# Mutating a nanobody against the T4 late transcription coactivator

The target was the late transcription coactivator of Enterobacteria phage T4.

Target sequence: MTQFSLNDIRPVDETGLSEKELSIKKEKDEIAKLLDRQENGFIIEKMVEEFGMSYLEATTAFLEENSIPETQFAKFIPSGIIEKIQSEAIDENLLRPSVVRCEKTNTLDFLL

Starting nanobody: EVQLVESGGGVVQPGGSLRLSCAASGFTFSDSYNYWYRQAAGIERELIASILRKGTAFYVDSVKGRFTISRDNSENTMYLQMNSLRAEDTGLYYCASKLGNSISSIFGPPDYWGQGTLVTVSS

Predicted complex (target, then binder):
Amino acid sequence: MTQFSLNDIRPVDETGLSEKELSIKKEKDEIAKLLDRQENGFIIEKMVEEFGMSYLEATTAFLEENSIPETQFAKFIPSGIIEKIQSEAIDENLLRPSVVRCEKTNTLDFLL
Amino acid sequence: EVQLVESGGGVVQPGGSLRLSCAASGFTFSDSYNYWYRQAAGIERELIASILRKGTAFYVDSVKGRFTISRDNSENTMYLQMNSLRAEDTGLYYCASKLGNSISSIFGPPDYWGQGTLVTVSS
Repeated sequence: MTQFSLNDIRPVDETGLSEKELSIKKEKDEIAKLLDRQENGFIIEKMVEEFGMSYLEATTAFLEENSIPETQFAKFIPSGIIEKIQSEAIDENLLRPSVVRCEKTNTLDFLL
Repeated sequence: EVQLVESGGGVVQPGGSLRLSCAASGFTFSDSYNYWYRQAAGIERELIASILRKGTAFYVDSVKGRFTISRDNSENTMYLQMNSLRAEDTGLYYCASKLGNSISSIFGPPDYWGQGTLVTVSS
């Protein structure tokens, strides 16, 4: 028999946060985790390895699933991944027959 | 109880089309990462299409341009539209799901599997 039951201690006193305030705090915590660029790089590498994605595909999917605008990639994606995206684009162009052209789009292609 | 139930398999001639369905119960597709796998006789099961939580899809090269994965969240159902079918597409098709709330959740084996629906492409 306990002198002070854990059932008598309720975290009710912590109801100072509204449902909206809790939602905002959760979003800020998720964003803070995404600022670990080296961890994000490891996740992207694993996507490439395990799912056979290109680095461009994996990085694009990572940004989209985390709702990161592609124009803000530098905060979240380490430069080593960007270099691999660029290297893929160069190799792909070198393997194409007859004429090599460097055409850019509005996606992460601005990095190429 | 979590269940994934595939349907829509059948026999079709080369060049034909089929639409597979996967109905989920016990969880929602929009809260998970979802996949189609296929298995031909004597071969290990292979991933062929994926749809992420935000709807981004990716495909293995052998089906790009011919297959389309999609999801209807209001019916909690996933689809695989298969066009321009070839004999090598013959196999047992499975839907699969991996629960999680971040992209890193896609790693490791799926949490749930359907029983499969057979697709036979022959002339």

All structures and effects on binding were computed rather than measured, reflecting how a structure prediction model judged each interface.

## Step 1: F58I and I106P

In the starting nanobody, Phe58 in CDR2 lay against the target's Met53, and Ile106 in CDR3 against the target's Phe51. With both replaced, the design was predicted to bind worse, so the starting sequence remained the incumbent. The variant could not be placed reliably on the target. Either the loss of an aromatic ring or a proline's constraint on the loop may have been responsible.

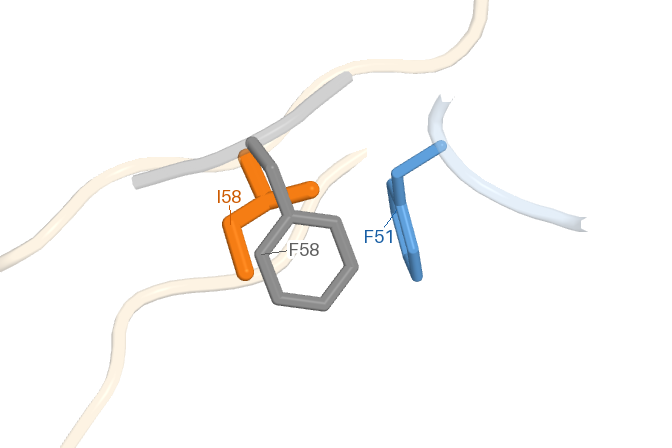
F58I near the target's Phe51, with the old binder overlaid on the new pose, the old side chain gray, the new one orange and the target residue blue. Dashes in these pictures mark polar contacts in a single prediction; some don't hold up in repeat predictions, and the text doesn't count them.

## Step 2: S104R and I106M

These CDR3 mutations replaced Ser104, which touched the target's Ile43, and Ile106, which touched its Phe51. The pair was predicted to boost binding slightly and was carried forward. Arg104 kept the Ile43 contact, while Met106 reached the target's Met47 as well as Phe51. The binder's Arg53 also gained a salt bridge to the target's Glu65. Longer, flexible side chains may have covered the hydrophobic surface more fully.

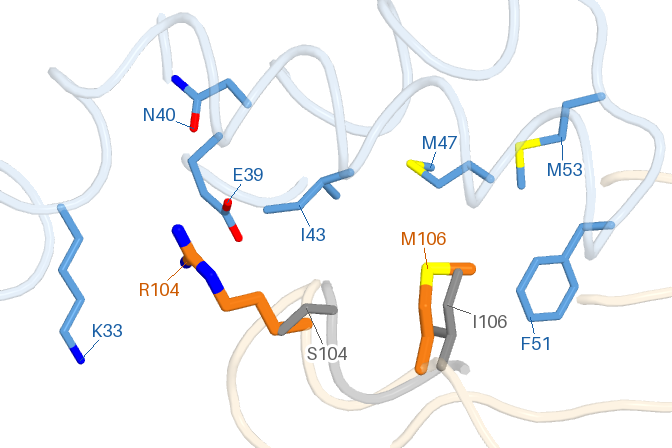
S104R and I106M with target residues including Ile43, Met47 and Phe51.

## Step 3: M106I and F107H

The binder's Met106 and Phe107 both contacted the target's Met47 and Phe51, and the ring also spanned its Ile43 and Lys46. Mutating them was predicted to impair binding, and the incumbent stayed. Ile106 touched only Phe51, and His107 only Ile43 and Lys46, so neither reached Met47. A smaller, more polar ring probably suited this greasy patch less well, although the return to isoleucine may have contributed.

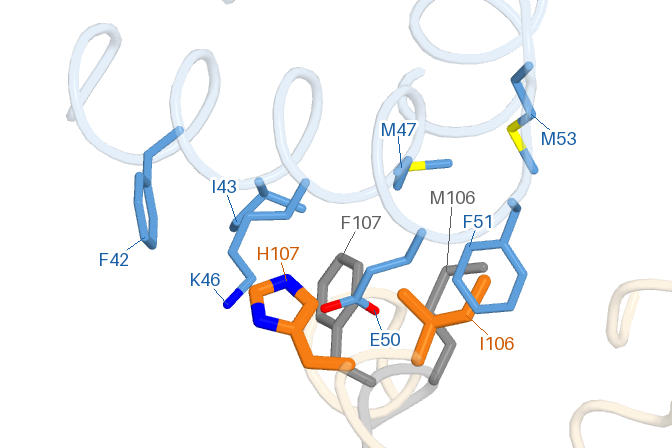
M106I and F107H beside the target's Ile43, Lys46, Met47 and Phe51.

## Step 4: M106Y and F107Q

The same two binder residues, seated over the target's Met47 and Phe51, became tyrosine and glutamine. This variant was expected to be a far weaker binder and was dropped. Its position on the target was uncertain. Plausibly, glutamine could not replace phenylalanine's broad nonpolar face, and a bulky ring one position earlier did not compensate.

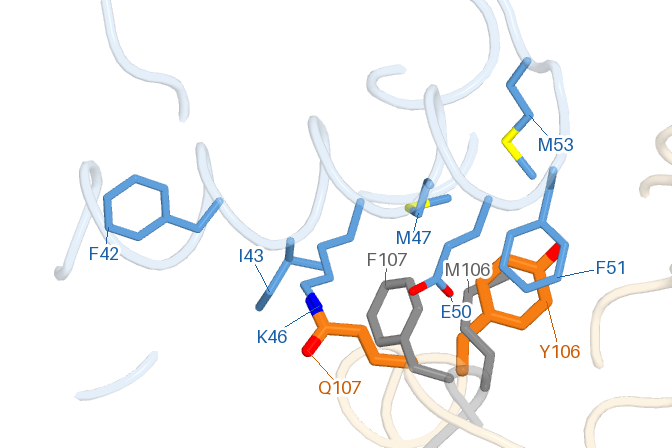
M106Y and F107Q with the target's Ile43, Met47, Glu50 and Phe51.

## Step 5: F58L and G100S

In the incumbent, Phe58 touched the target's Met53, Glu57 and Ala61, while Gly100 in CDR3 had no consistent partner. These mutations were predicted to improve binding, and both were kept. Leu58 settled against the target's Phe51 and Met53, and the binder's Val60 joined it at Phe51, although the binder's Tyr35 lost contact there. Ser100 found no partner. Leucine may have fitted the patch more comfortably, but serine could also have influenced the loop's shape.

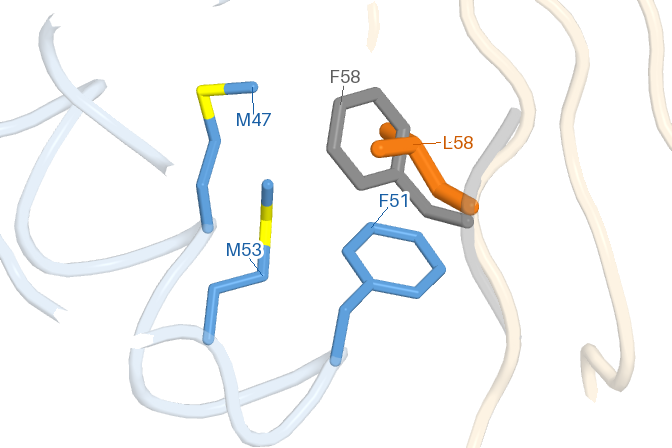
F58L with the target's Met47, Phe51 and Met53, the old binder overlaid on the new pose.

## Step 6: A57P and P110A

Neither Ala57 in CDR2 nor Pro110 in CDR3 made lasting contact with the target. Adding one proline and removing another was predicted to be tolerated, with no gain to displace the incumbent. The new residues also stayed off the interface, which probably explained the neutral result despite some shifting of other contacts.

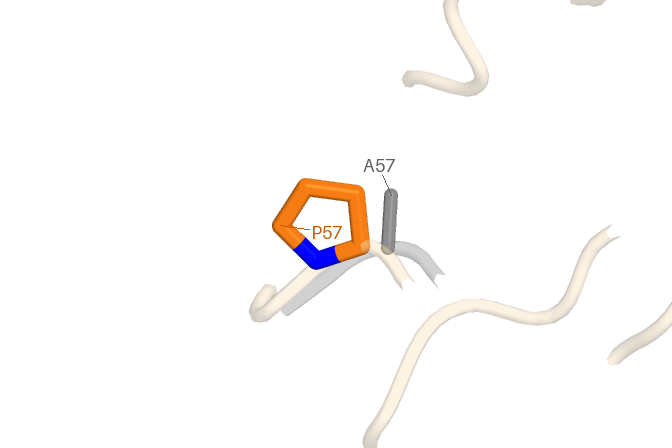
A57P, with no target residue near enough to be drawn.

## Step 7: N101Y and R104S

The binder's Asn101 only grazed the target's Glu30. Its Arg104 by now rested against the target's Lys33 and Glu39, hydrogen-bonding to Asn40 and the Lys33 backbone. The variant was predicted to bind about equally well and was not adopted. Tyr101 touched and hydrogen-bonded to the target's Lys26, while Ser104 met its Ile43. The new contacts may have offset those lost, or arginine's may have been worth little.

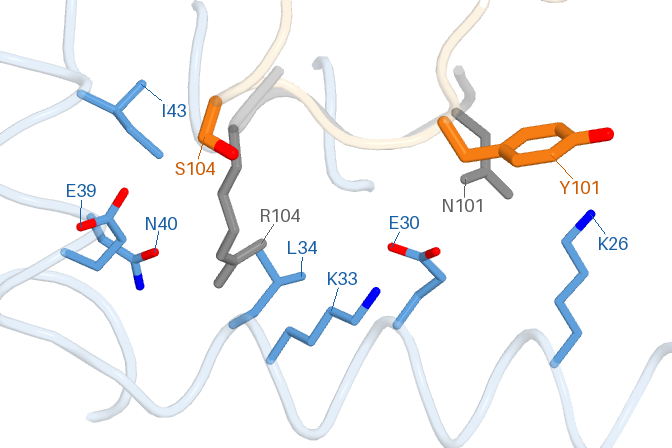
N101Y and R104S amid the target's Lys26, Glu30, Lys33, Asn40 and Ile43.

## Step 8: L58F and N101R

The binder's Leu58, lying on the target's Phe51 and Met53, reverted to phenylalanine, and Asn101, at the edge of the target's Glu30, became arginine. The combination was predicted to be highly damaging and was discarded. Phe58 kept both partners and Arg101 had none, but the binder's Tyr33 and Arg53 lost contacts with the target's Glu65. The larger ring may have shifted how the nanobody sat, though this step alone could not separate the mutations.

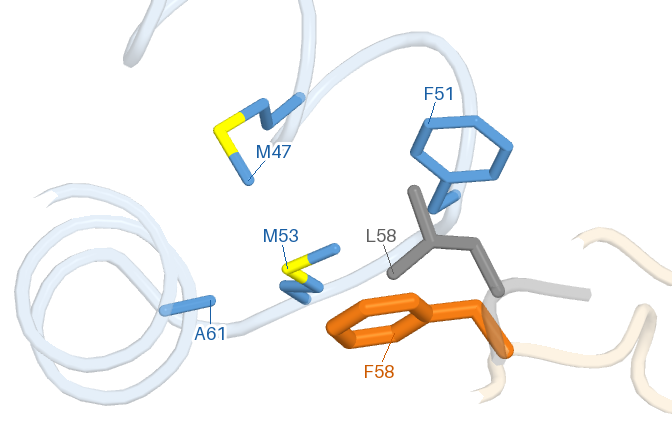
L58F next to the target's Met47, Phe51, Met53 and Ala61.

## Step 9: F29L and N101R

Phe29 in CDR1 had no regular target contact, and the binder's Asn101 merely brushed the target's Glu30. The resulting design was expected to be a slightly stronger binder and became the incumbent. Neither new residue engaged the target, although the binder's Ile103 gained contact with the target's Met47, so any benefit was probably indirect. Because N101R appeared here too, L58F became the likelier cause of the loss in step 8.

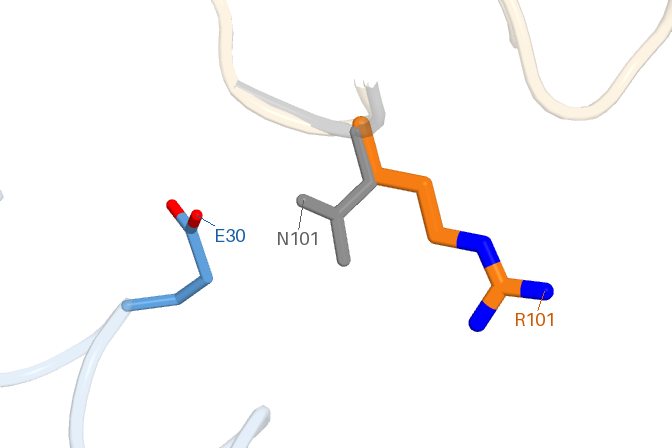
N101R and the target's Glu30.

## Step 10: K54R and I103M

Lys54 in CDR2 hydrogen-bonded to the target's Ser67 and, through its own backbone, to Glu65. Ile103 in CDR3 sat among the target's Ile43, Met47, Phe62 and Glu65. The mutations were predicted to leave binding essentially unchanged, and the incumbent stood. Both new residues retained those partners, and Arg54 added a hydrogen bond to the backbone of the target's Glu64. Preserving charge at one site and hydrophobicity at the other likely made these easy exchanges.

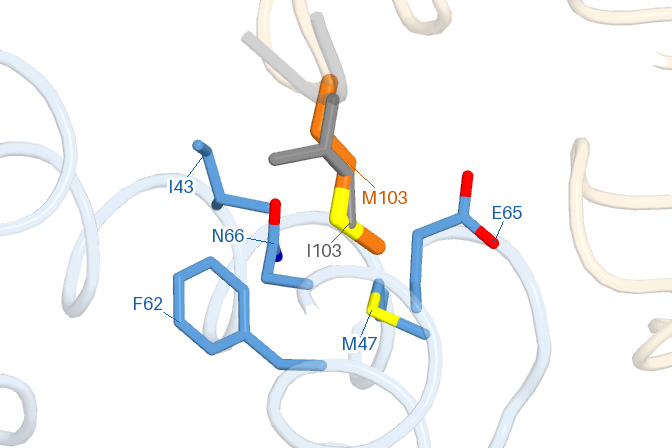
I103M among the target's Ile43, Met47, Phe62 and Glu65.

## Step 11: Y33H and K54H

Tyr33 in CDR1 and Lys54 in CDR2 each touched and hydrogen-bonded to the target's Glu65, with the lysine also bonding to its Ser67. Placing histidine at both sites was predicted to diminish binding sharply, so neither was kept. The histidines still touched Glu65 but made none of those hydrogen bonds. Being shorter and mostly uncharged, they probably served this acidic site poorly.

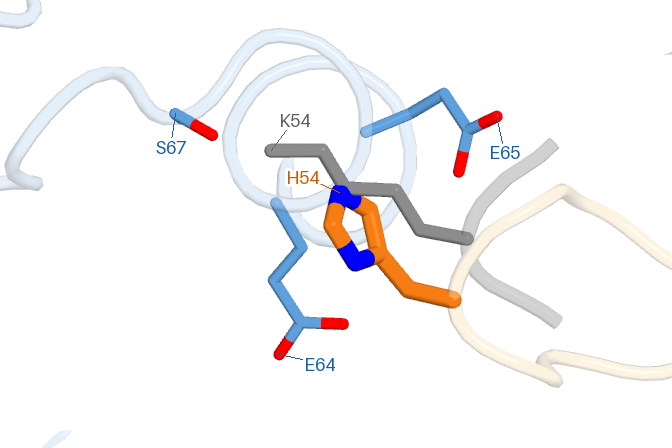
K54H alongside the target's Glu64, Glu65 and Ser67.

## Step 12: L58I and R104S

The binder's Leu58 contacted the target's Phe51 and Met53, while its Arg104 engaged the target's Lys33, Glu39 and Asn40. The mutant was predicted to bind far worse and was set aside. Ile58 kept leucine's partners and Ser104 touched the target's Ile43, but the binder's Tyr33 and Arg53 no longer pressed against the target's Glu65. Since R104S had been tolerated in step 7, suspicion fell on isoleucine, whose branching near the backbone may have altered the seating of CDR2.

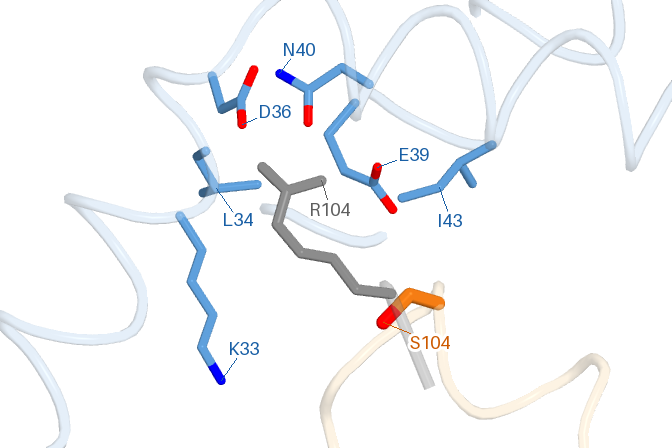
R104S with the target's Lys33, Glu39, Asn40 and Ile43.

## Step 13: I103G and R104S

This step removed the binder's Ile103 side chain from the target's Ile43, Met47, Phe62 and Glu65, and shortened Arg104, which reached the target's Lys33, Glu39 and Asn40. The pair was predicted to be tolerated, though it did not replace the incumbent. Gly103 skimmed Lys33, and the Ser104 backbone hydrogen-bonded to it. The binder's Ser102 and Ser105 gained contacts with the target's Asp29 and Ile43, respectively, suggesting that the loop rearranged to compensate.

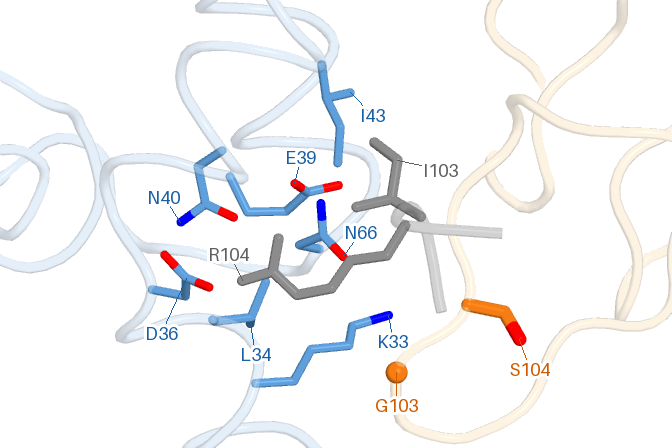
I103G and R104S near the target's Lys33, Asn40, Ile43 and Asn66.

## Step 14: R104S and M106P

The binder's Arg104 hydrogen-bonded to the target's Lys33 and Asn40, whereas its Met106 now made only glancing contact with the target's Met47 and Phe51. Serine and proline together were predicted to impair binding, leaving the incumbent in place. Ser104 had no stable partner, Pro106 met the target's Ile43, and the binder's Tyr33 lost its hold on the target's Glu65. Proline may have distorted CDR3, as was also possible in step 1.

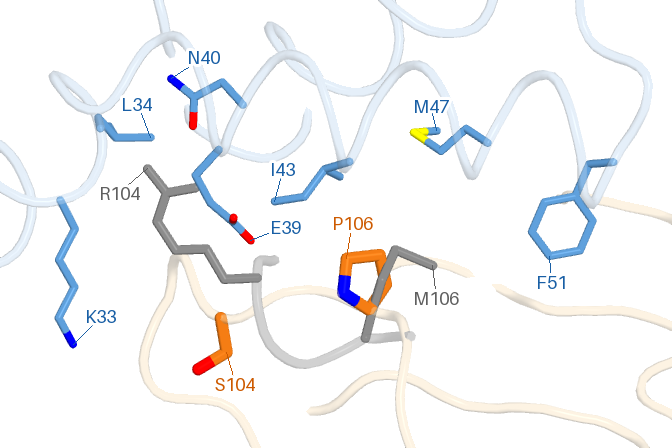
R104S and M106P with the target's Lys33, Ile43, Met47 and Phe51.

## Step 15: Y59W and S102K

The binder's Tyr59 and Ser102 lay at the margins, scarcely reaching the target's Phe51 and Glu30, respectively. Enlarging both was predicted to be severely damaging, and the variant was rejected. Trp59 remained marginal, and Lys102 formed no lasting contact. The binder's Val60 and Lys64 lost interactions with Phe51, and its Ile103 left the target's Met47. Added bulk may have disturbed neighboring residues, but the mutated sites' own contacts did not explain so large a loss.

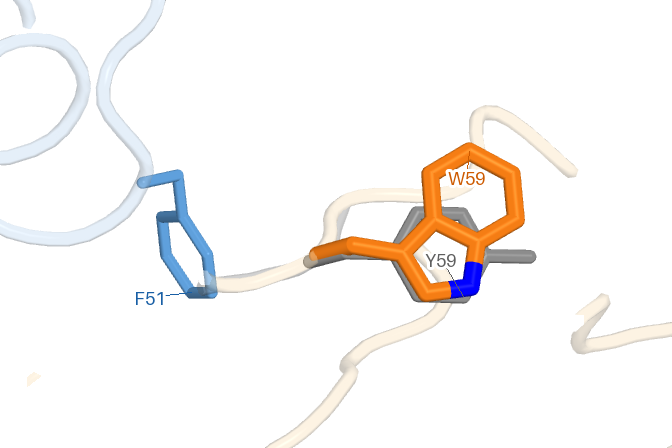
Y59W beside the target's Phe51.

## Step 16: L58E and R104D

Acidic residues replaced the binder's Leu58, which lay on the target's Phe51 and Met53, and Arg104, which lay along the target's Lys33 and Glu39. A much weaker binder was expected, and the incumbent was retained. No dependable arrangement of the complex emerged. Burying Glu58 against hydrophobic residues would likely be costly, and Asp104 may have been repelled by the target's Glu39.

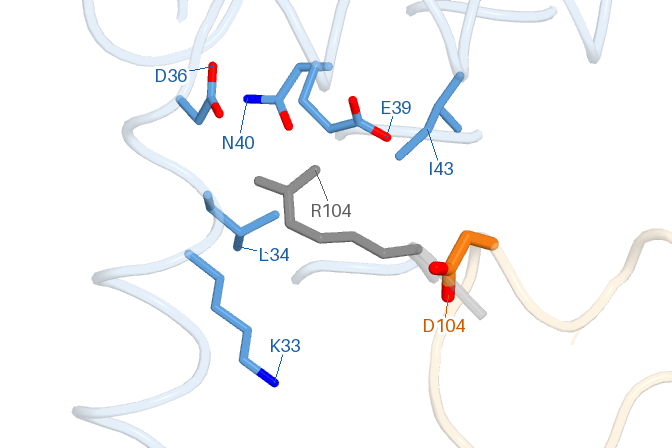
R104D with the target's Lys33, Asp36, Glu39 and Asn40.

## Step 17: L52D and R104S

Leu52 in CDR2 leaned on the target's Glu65, and the binder's Arg104 met the target's Lys33, Glu39 and Asn40. These mutations were predicted to diminish binding greatly and were not carried forward. The modelled pose was too uncertain to yield contacts. Given the neutral results with R104S in steps 7 and 13, the likelier cause was aspartate's negative charge beside Glu65.

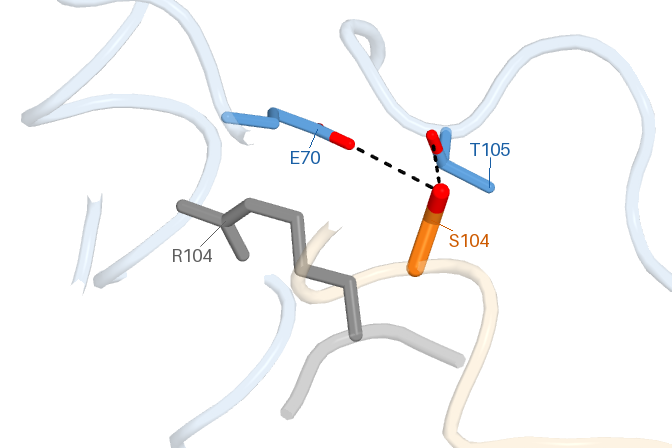
R104S with the target's Glu70 and Thr105, the old binder overlaid on the new pose.

## The final design and what the target favored

The incumbent from step 9 was the best design overall. It carried F29L, F58L, G100S, N101R, S104R and I106M, and was predicted to bind far better than the starting nanobody.

Final nanobody: EVQLVESGGGVVQPGGSLRLSCAASGFTLSDSYNYWYRQAAGIERELIASILRKGTALYVDSVKGRFTISRDNSENTMYLQMNSLRAEDTGLYYCASKLSRSIRSMFGPPDYWGQGTLVTVSS

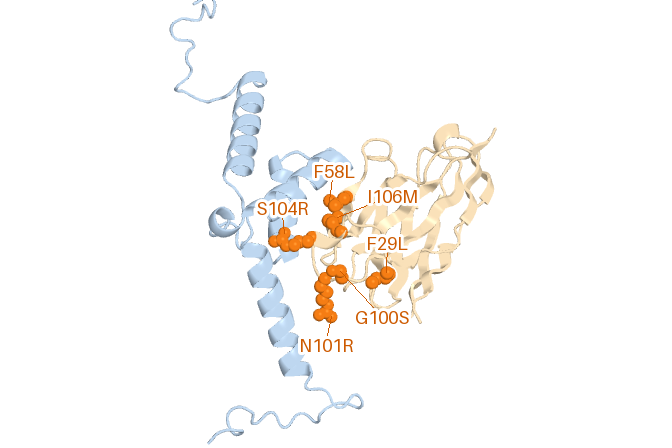
The final complex, with the target pale blue, the binder pale orange and side chains that differ from the start shown as orange spheres.

Because mutations came in pairs, preferences at single positions remained inferences. The predictions favored hydrophobic cover for the target's Ile43, Met47, Phe51 and Met53, supplied by the binder's Phe107 and Leu58, with its Leu47, Ser50 and Val60 also gathered around Phe51. Shape appeared to matter: binder position 58 did best with leucine rather than phenylalanine or isoleucine, and position 107 with a nonpolar aromatic ring.

The predictions also favored surrounding the target's Glu65 with hydrogen-bond donors, positive charge and a nonpolar neighbor, as the binder's Tyr33, Arg53, Lys54 and Leu52 did. Binder positions 103 and 104 were more forgiving than their extensive contacts suggested.

The binder changes to avoid, on these predictions, were acidic residues at 52 or 58, polar replacements at 107, proline at 106, histidines at both 33 and 54, and tryptophan at 59 combined with lysine at 102.